The target is CueR, a helix-turn-helix transcriptional regulator from Gammaproteobacteria, and the binder is a helical miniprotein of 70 residues.

Target sequence: MNIGEAAKLTGLSDKTLRYYESIGLVSAKRSSNGYRLYTDKQIDELHFLASARQTGFTLDECKALLALLRDTNRHSRDVKAFVTDKLTKLDSQIAALSKMKQSLEQLSSRCNDNDDSQCAIIEGLSSNTLCSKEENNE

Starting binder: GKPSPPLRRLFEGMARVLRKQGNPAAAELERLLAEDKEIDVFIKFFDKNGIDPEDFEEPMDAFYDDVERQ

Here is the predicted structure of the unmutated complex.
Amino acid sequence: MNIGEAAKLTGLSDKTLRYYESIGLVSAKRSSNGYRLYTDKQIDELHFLASARQTGFTLDECKALLALLRDTNRHSRDVKAFVTDKLTKLDSQIAALSKMKQSLEQLSSRCNDNDDSQCAIIEGLSSNTLCSKEENNE
Amino acid sequence: GKPSPPLRRLFEGMARVLRKQGNPAAAELERLLAEDKEIDVFIKFFDKNGIDPEDFEEPMDAFYDDVERQ
Repeated sequence: MNIGEAAKLTGLSDKTLRYYESIGLVSAKRSSNGYRLYTDKQIDELHFLASARQTGFTLDECKALLALLRDTNRHSRDVKAFVTDKLTKLDSQIAALSKMKQSLEQLSSRCNDNDDSQCAIIEGLSSNTLCSKEENNE
Repeated sequence: GKPSPPLRRLFEGMARVLRKQGNPAAAELERLLAEDKEIDVFIKFFDKNGIDPEDFEEPMDAFYDDVERQ
């Protein structure tokens, strides 16, 4: 299957397929007469990569996943562990975003200070420091 | 392995875009290129810094043209 057909089947661009080959992630095979062809196994791997990338896995994580899939003796036991590790990383990201959201909520509430300050939000962001007096915002 | 000449040019183009954006990762990418690092080093660097070569439209277009000439 040529690169154009592979791109159509996997939803990946020709540029992406060339990049993946150049970094050694999935390399086209050579036909008996020297033409570049993607095998059915490689199409399955590219389809998996497209799905994993859309799910939010980084390319380095995708390399690790492909290594697991290519080792048929390790499929089930190691894939669950890999996904569990990704979920832990996602939890950390959610916690960081939640803390950021909380900080912005605290800044937003500063306007309950009887118009004493022109804009506490701008002041807080300008100083690169979040207000730490949230409980006493009266 | 080490990046082929077209792949090196892709990474160099990315470094130019990052530098134009004021992203401090540009300096480290330039250093990795100067030290002729293995491909895996670049991939881990991109992951650590949240950089995705697929998002660099101009360098990727040039890379595709570069590889098509082979």

The site has two mostly helical parts. One runs from target D14 to I23 and offers the rings of Y19 and Y20 alongside the positively charged K15 and R18. The other includes target R53, T58, L59, D60, E61 and K63.

Every structure and outcome here comes from predicting the complex and assessing its interface, and none is measured. Each round makes one edit to the baseline, the best binder so far.

## Round 1: D40->G

Q: Binder D40, in helix 3, forms a salt bridge with target K63. What happens with D40->G?

A: The modelled interface deteriorates, and D40 stays. Glycine makes no lasting contact with the target. Losing the charge pair is the likely cost, and glycine may also loosen the helix.

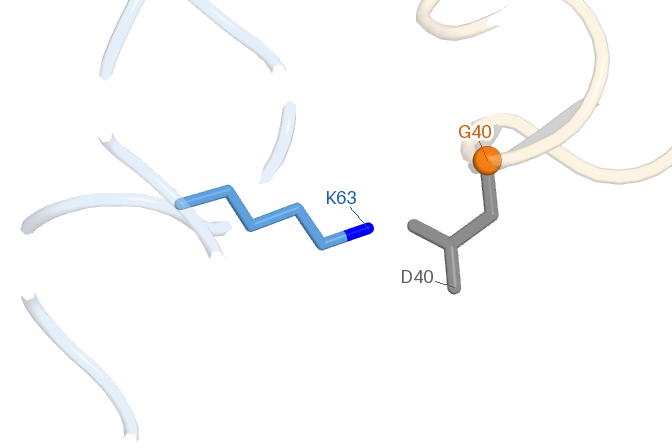
D40->G beside target K63, with the old side chain in gray, the new residue in orange and the target in blue. Each close-up shows one of several predicted models, with close polar atoms joined by dashes; the text counts only contacts that most of the models share.

## Round 2: F63->Q

Q: In helix 4, binder F63 lies against target R18, Y19 and S22. How does F63->Q fare?

A: It comes out about level in the prediction, so F63 remains. Glutamine only grazes R18, and the binder shifts. Binder D47 loses its hydrogen bond to target T58 and its contact with D60, while binder I43, K44 and E54 gain contacts with target L59, D60 and K15, respectively. These changes may offset one another.

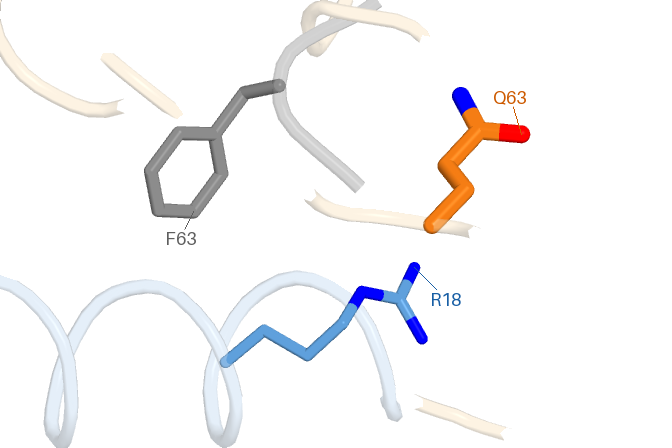
F63->Q near target R18, with the old binder laid onto the new pose.

## Round 3: F11->M

Q: Binder F11, in helix 1, only brushes target Y19. What does F11->M do?

A: The calculation disfavors it, and it is dropped. Methionine finds no stable contact with the target. So little contact is lost that the cause is unclear, though a ring here may help organize the binder's face.

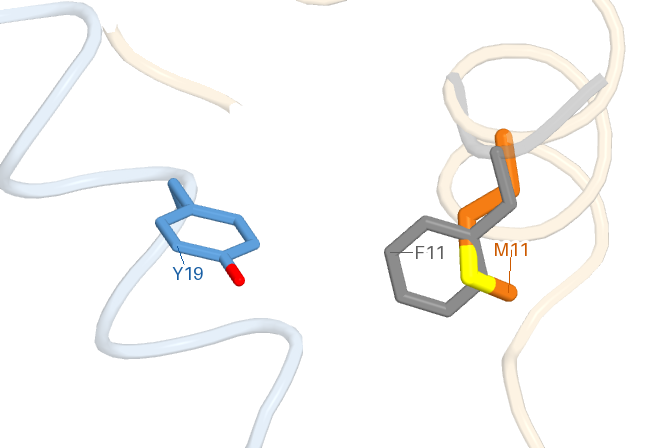
F11->M beside target Y19.

## Round 4: L7->F

Q: Binder L7, also in helix 1, nestles against target Y19, S22 and I23. What follows from L7->F?

A: The variant falls far behind in the prediction, and L7 stays. The binder can no longer be placed reliably, so there are no new contacts to interpret. A rigid ring may be too bulky for this space.

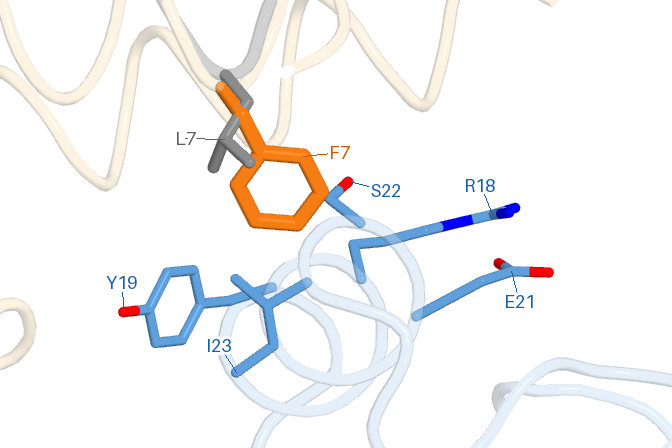
L7->F laid onto the earlier pose, among target R18, Y19, E21, S22 and I23.

## Round 5: V41->T

Q: Binder V41 sits in helix 3 with no consistent target contact. How does the model respond to V41->T?

A: The modelled interface is essentially unchanged, and the baseline keeps valine. Threonine does not engage the target either, which probably explains why a polar group of similar size is tolerated.

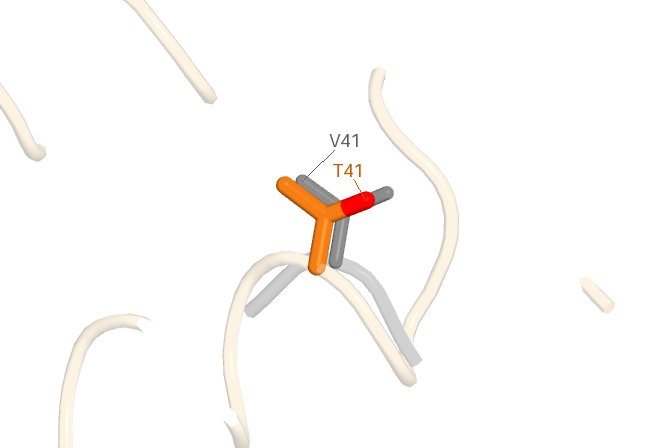
V41->T, with no target residue close enough to draw.

## Round 6: L10->F

Q: Binder L10, in helix 1, rests on target Y19. What comes of L10->F?

A: The variant is predicted to bind more tightly and becomes the baseline. F10 still rests on Y19, and binder I43 now reaches target L59. A broad aromatic surface plausibly fits the tyrosine better than an aliphatic one does.

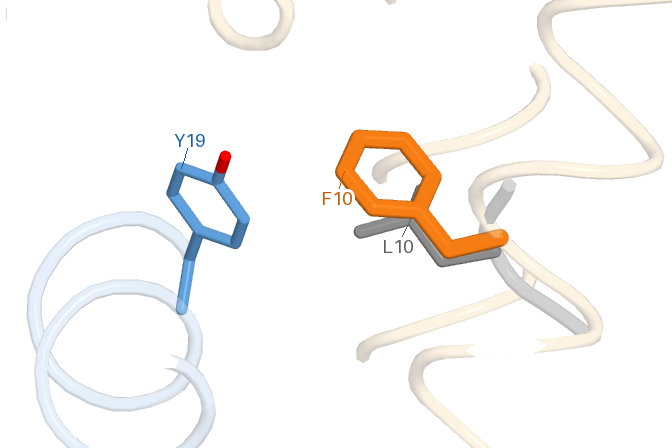
L10->F beside target Y19.

## Round 7: F63->Y

Q: Binder F63 still covers target R18, Y19 and S22. What is the effect of adding a hydroxyl with F63->Y?

A: The edit comes out behind in the prediction and is set aside. Tyrosine keeps R18 and forms a hydrogen bond to S22, but loses Y19. The new bond apparently does not repay the lost packing. Glutamine also gives up Y19, but with a shift in pose that may compensate.

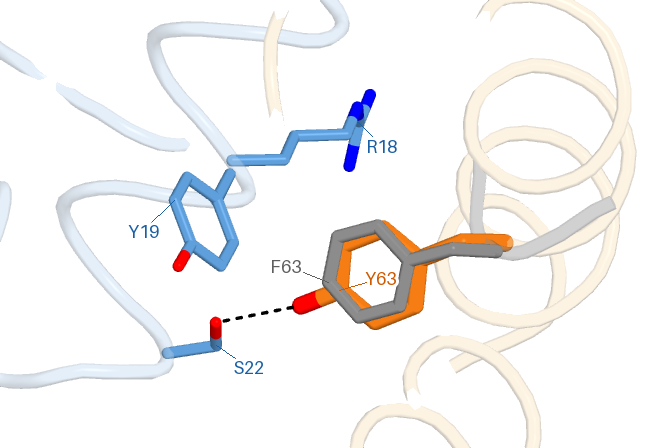
F63->Y among target R18, Y19 and S22.

## Round 8: D40->Q

Q: Binder D40 pairs with the positive charge of target K63. Where does D40->Q, polar but neutral, leave the design?

A: It is strongly disfavored by the calculation, and D40 is retained. No dependable binding arrangement emerges. Both glycine and glutamine remove the negative charge, which suggests that the salt bridge matters, although it does not explain why this setback is larger.

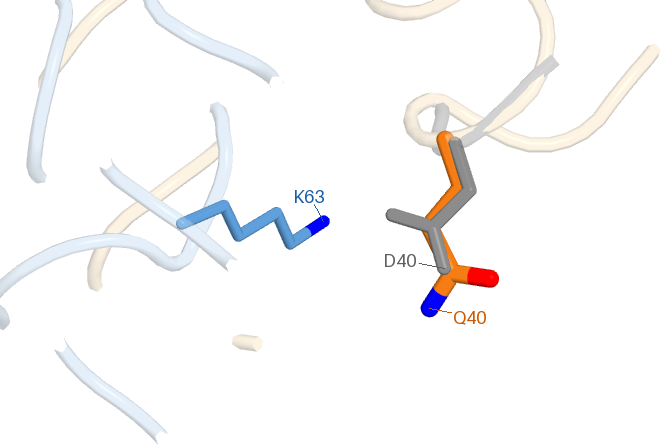
D40->Q laid onto the earlier pose, beside target K63.

## Round 9: L7->A

Q: Binder L7 contacts target Y19, S22 and I23. What happens when L7->A shortens it?

A: Predicted binding is much weaker, so the baseline keeps leucine. Alanine retains only a faint touch on S22. This baseline seems to depend on leucine to cover the nonpolar surface of Y19 and I23.

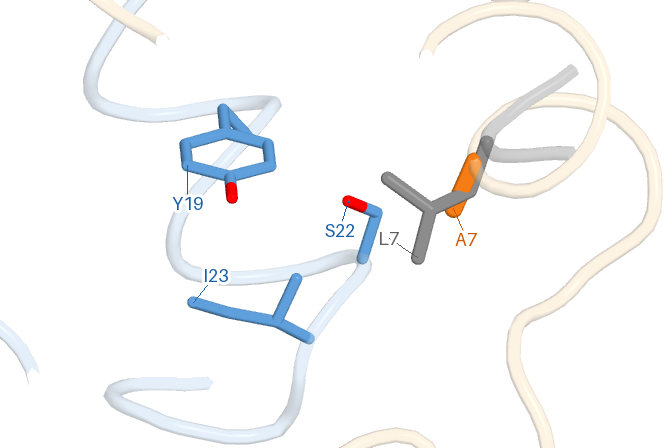
L7->A near target Y19, S22 and I23.

## Round 10: D47->N

Q: Binder D47, in helix 3, hydrogen-bonds to target T58 and presses against T58 and D60, close to the negative charges of D60 and E61. What does neutralizing it with D47->N do?

A: The modelled interface deteriorates sharply, and D47 stays. Asparagine keeps the hydrogen bond and the packing without the like-charge pairing, while binder I43 loses target L59. These contacts do not explain so large a drop.

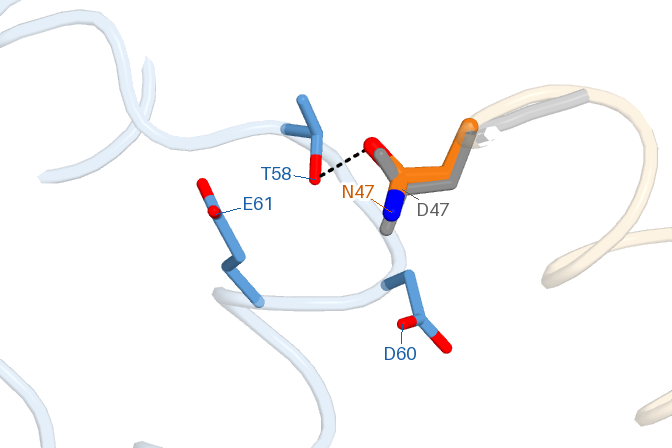
D47->N near target T58, D60 and E61.

## Round 11: I39->A

Q: Binder I39, in helix 3, leans on target I23. How does I39->A compare?

A: It is predicted to bind more weakly and is not carried forward. Alanine has no persistent contact with the target, probably because a methyl group is too short to reach I23 and shield it from water.

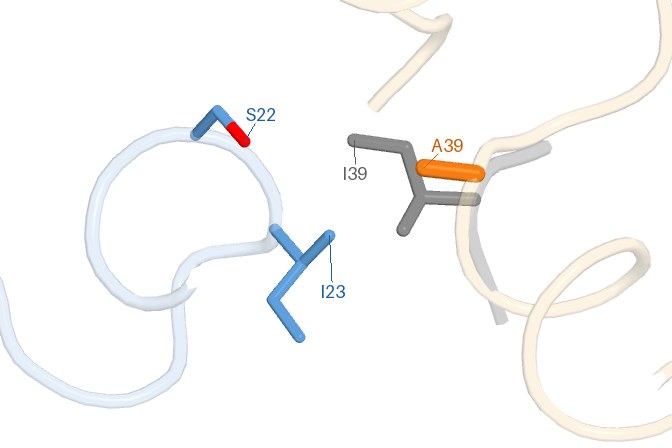
I39->A near target S22 and I23.

## Round 12: I43->L

Q: From helix 3, binder I43 touches target I23, L59 and D60. What results from moving the side chain's branch with I43->L?

A: The calculation favors the edit, and L43 joins F10 in the baseline. In this model leucine contacts only I23, so added contacts cannot account for the gain. It may fit there with less strain, or help through its greater preference for helices.

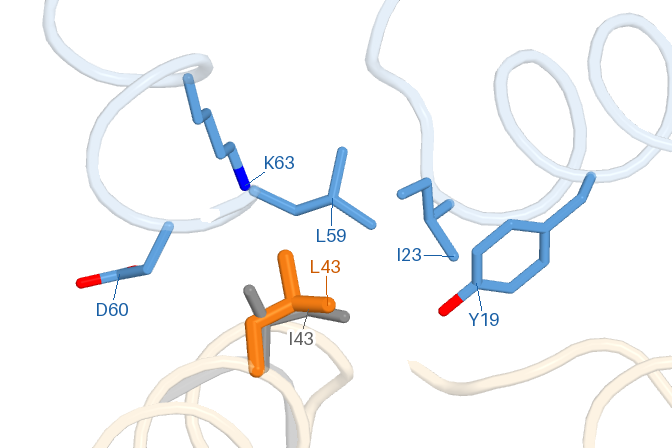
I43->L among target Y19, I23, L59, D60 and K63.

## Round 13: F11->Y

Q: Binder F11 makes only glancing contact with target Y19. What does F11->Y bring?

A: The modelled interface improves, and Y11 enters the baseline. Tyrosine both lies against Y19 and hydrogen-bonds to it, while binder P53 gains contact with target L59. The likely advantage is that the ring is kept and a polar anchor added. Here the hydrogen bond comes with more packing, whereas at binder position 63 it comes with less.

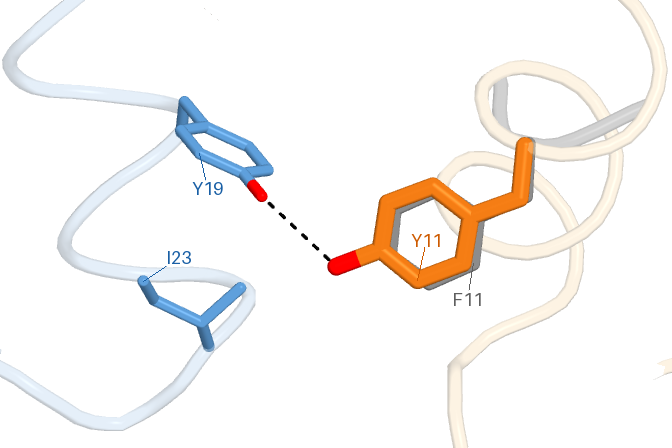
F11->Y near target Y19 and I23.

## Round 14: K44->E

Q: Binder K44, in helix 3, forms a salt bridge with target D60. What happens when K44->E reverses the charge?

A: Predicted binding stays about the same, and K44 remains. Glutamate now places a negative charge near D60 with no evident penalty. Perhaps water screens this pair, so that it contributes little either way.

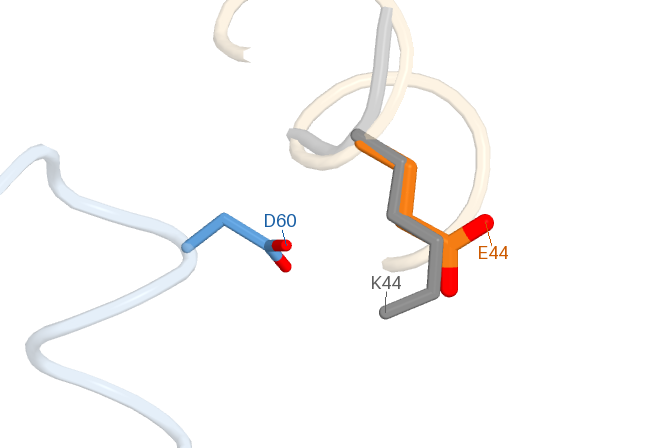
K44->E beside target D60.

## Round 15: L7->A

Q: Binder L7 still meets target Y19, S22 and I23, in a baseline that now carries L43 and Y11. How does L7->A fare here?

A: The two designs are roughly tied in the prediction, and L7 is kept. Alanine again just skims S22, yet the large penalty of round 9 is gone. L43 and Y11 may support the same patch well enough to make leucine dispensable, but this comparison cannot separate their roles.

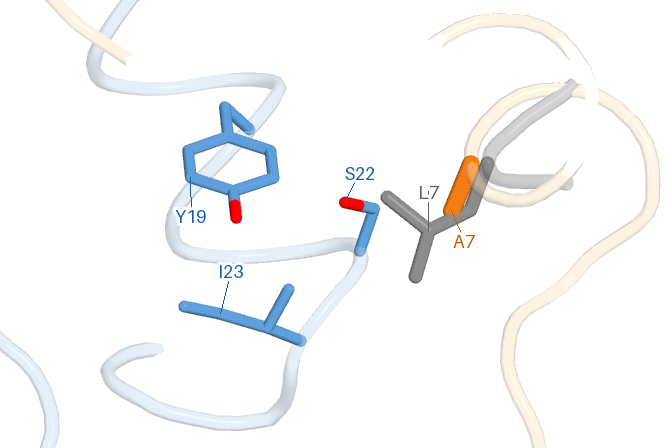
L7->A with target Y19, S22 and I23.

## Round 16: F10->I

Q: Binder F10 sits against target Y19. What is the result of F10->I?

A: The variant comes out far behind in the prediction, so F10 stays. Isoleucine still touches Y19, but binder P53 loses target L59, and binder V67 loses a backbone hydrogen bond to target R18. Together with round 6, this suggests that the ring seats the binder better than either branched aliphatic side chain.

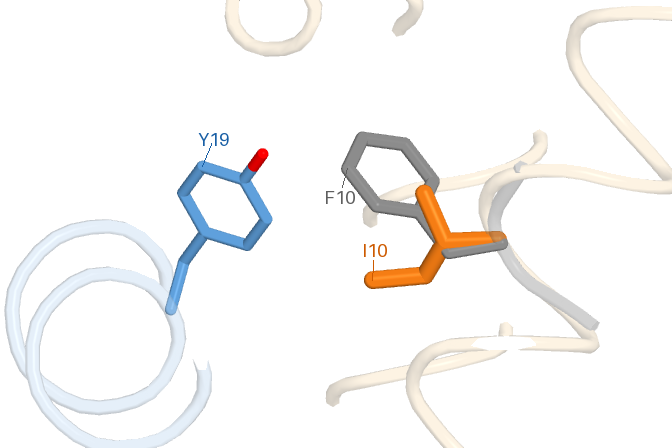
F10->I beside target Y19.

## What the target wants

The best design overall is the baseline from round 13, which carries L10->F, I43->L and F11->Y. It comes out far ahead of the start in the prediction, and its interface is modelled with confidence.

Final binder: GKPSPPLRRFYEGMARVLRKQGNPAAAELERLLAEDKEIDVFLKFFDKNGIDPEDFEEPMDAFYDDVERQ

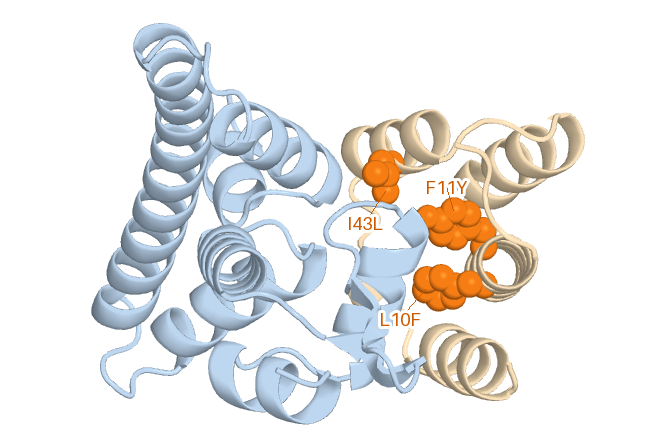
The final complex, with the target pale blue, the binder pale orange and the side chains from L10->F, F11->Y and I43->L as orange spheres.

The predictions favor a binder that surrounds target Y19 and I23 with well-fitted aromatic and aliphatic side chains. Against Y19, they prefer phenylalanine at binder position 10 and a hydrogen-bonding tyrosine at 11. Against I23, they prefer isoleucine to alanine at 39 and leucine to isoleucine at 43. Binder L7 spans both target residues, although alanine does about as well once L43 and Y11 are present. At binder position 63, phenylalanine is favored over tyrosine, while glutamine draws level in a shifted pose.

Around this patch, the predictions favor aspartate at binder position 40, facing target K63, and at 47, facing target T58, despite the acidic residues nearby. The charge at 44 seems to matter little. Binder helix 4 also covers target K15 and R18, and the loop at binder positions 52 to 54 meets target Y19, Y20, R53 and L59, but most of those contacts are untested.

The edits to avoid, by these calculations, are those that remove the charge at binder position 40 or 47, put phenylalanine at 7, shorten 39, add a hydroxyl at 63, or give up the rings at 10 and 11.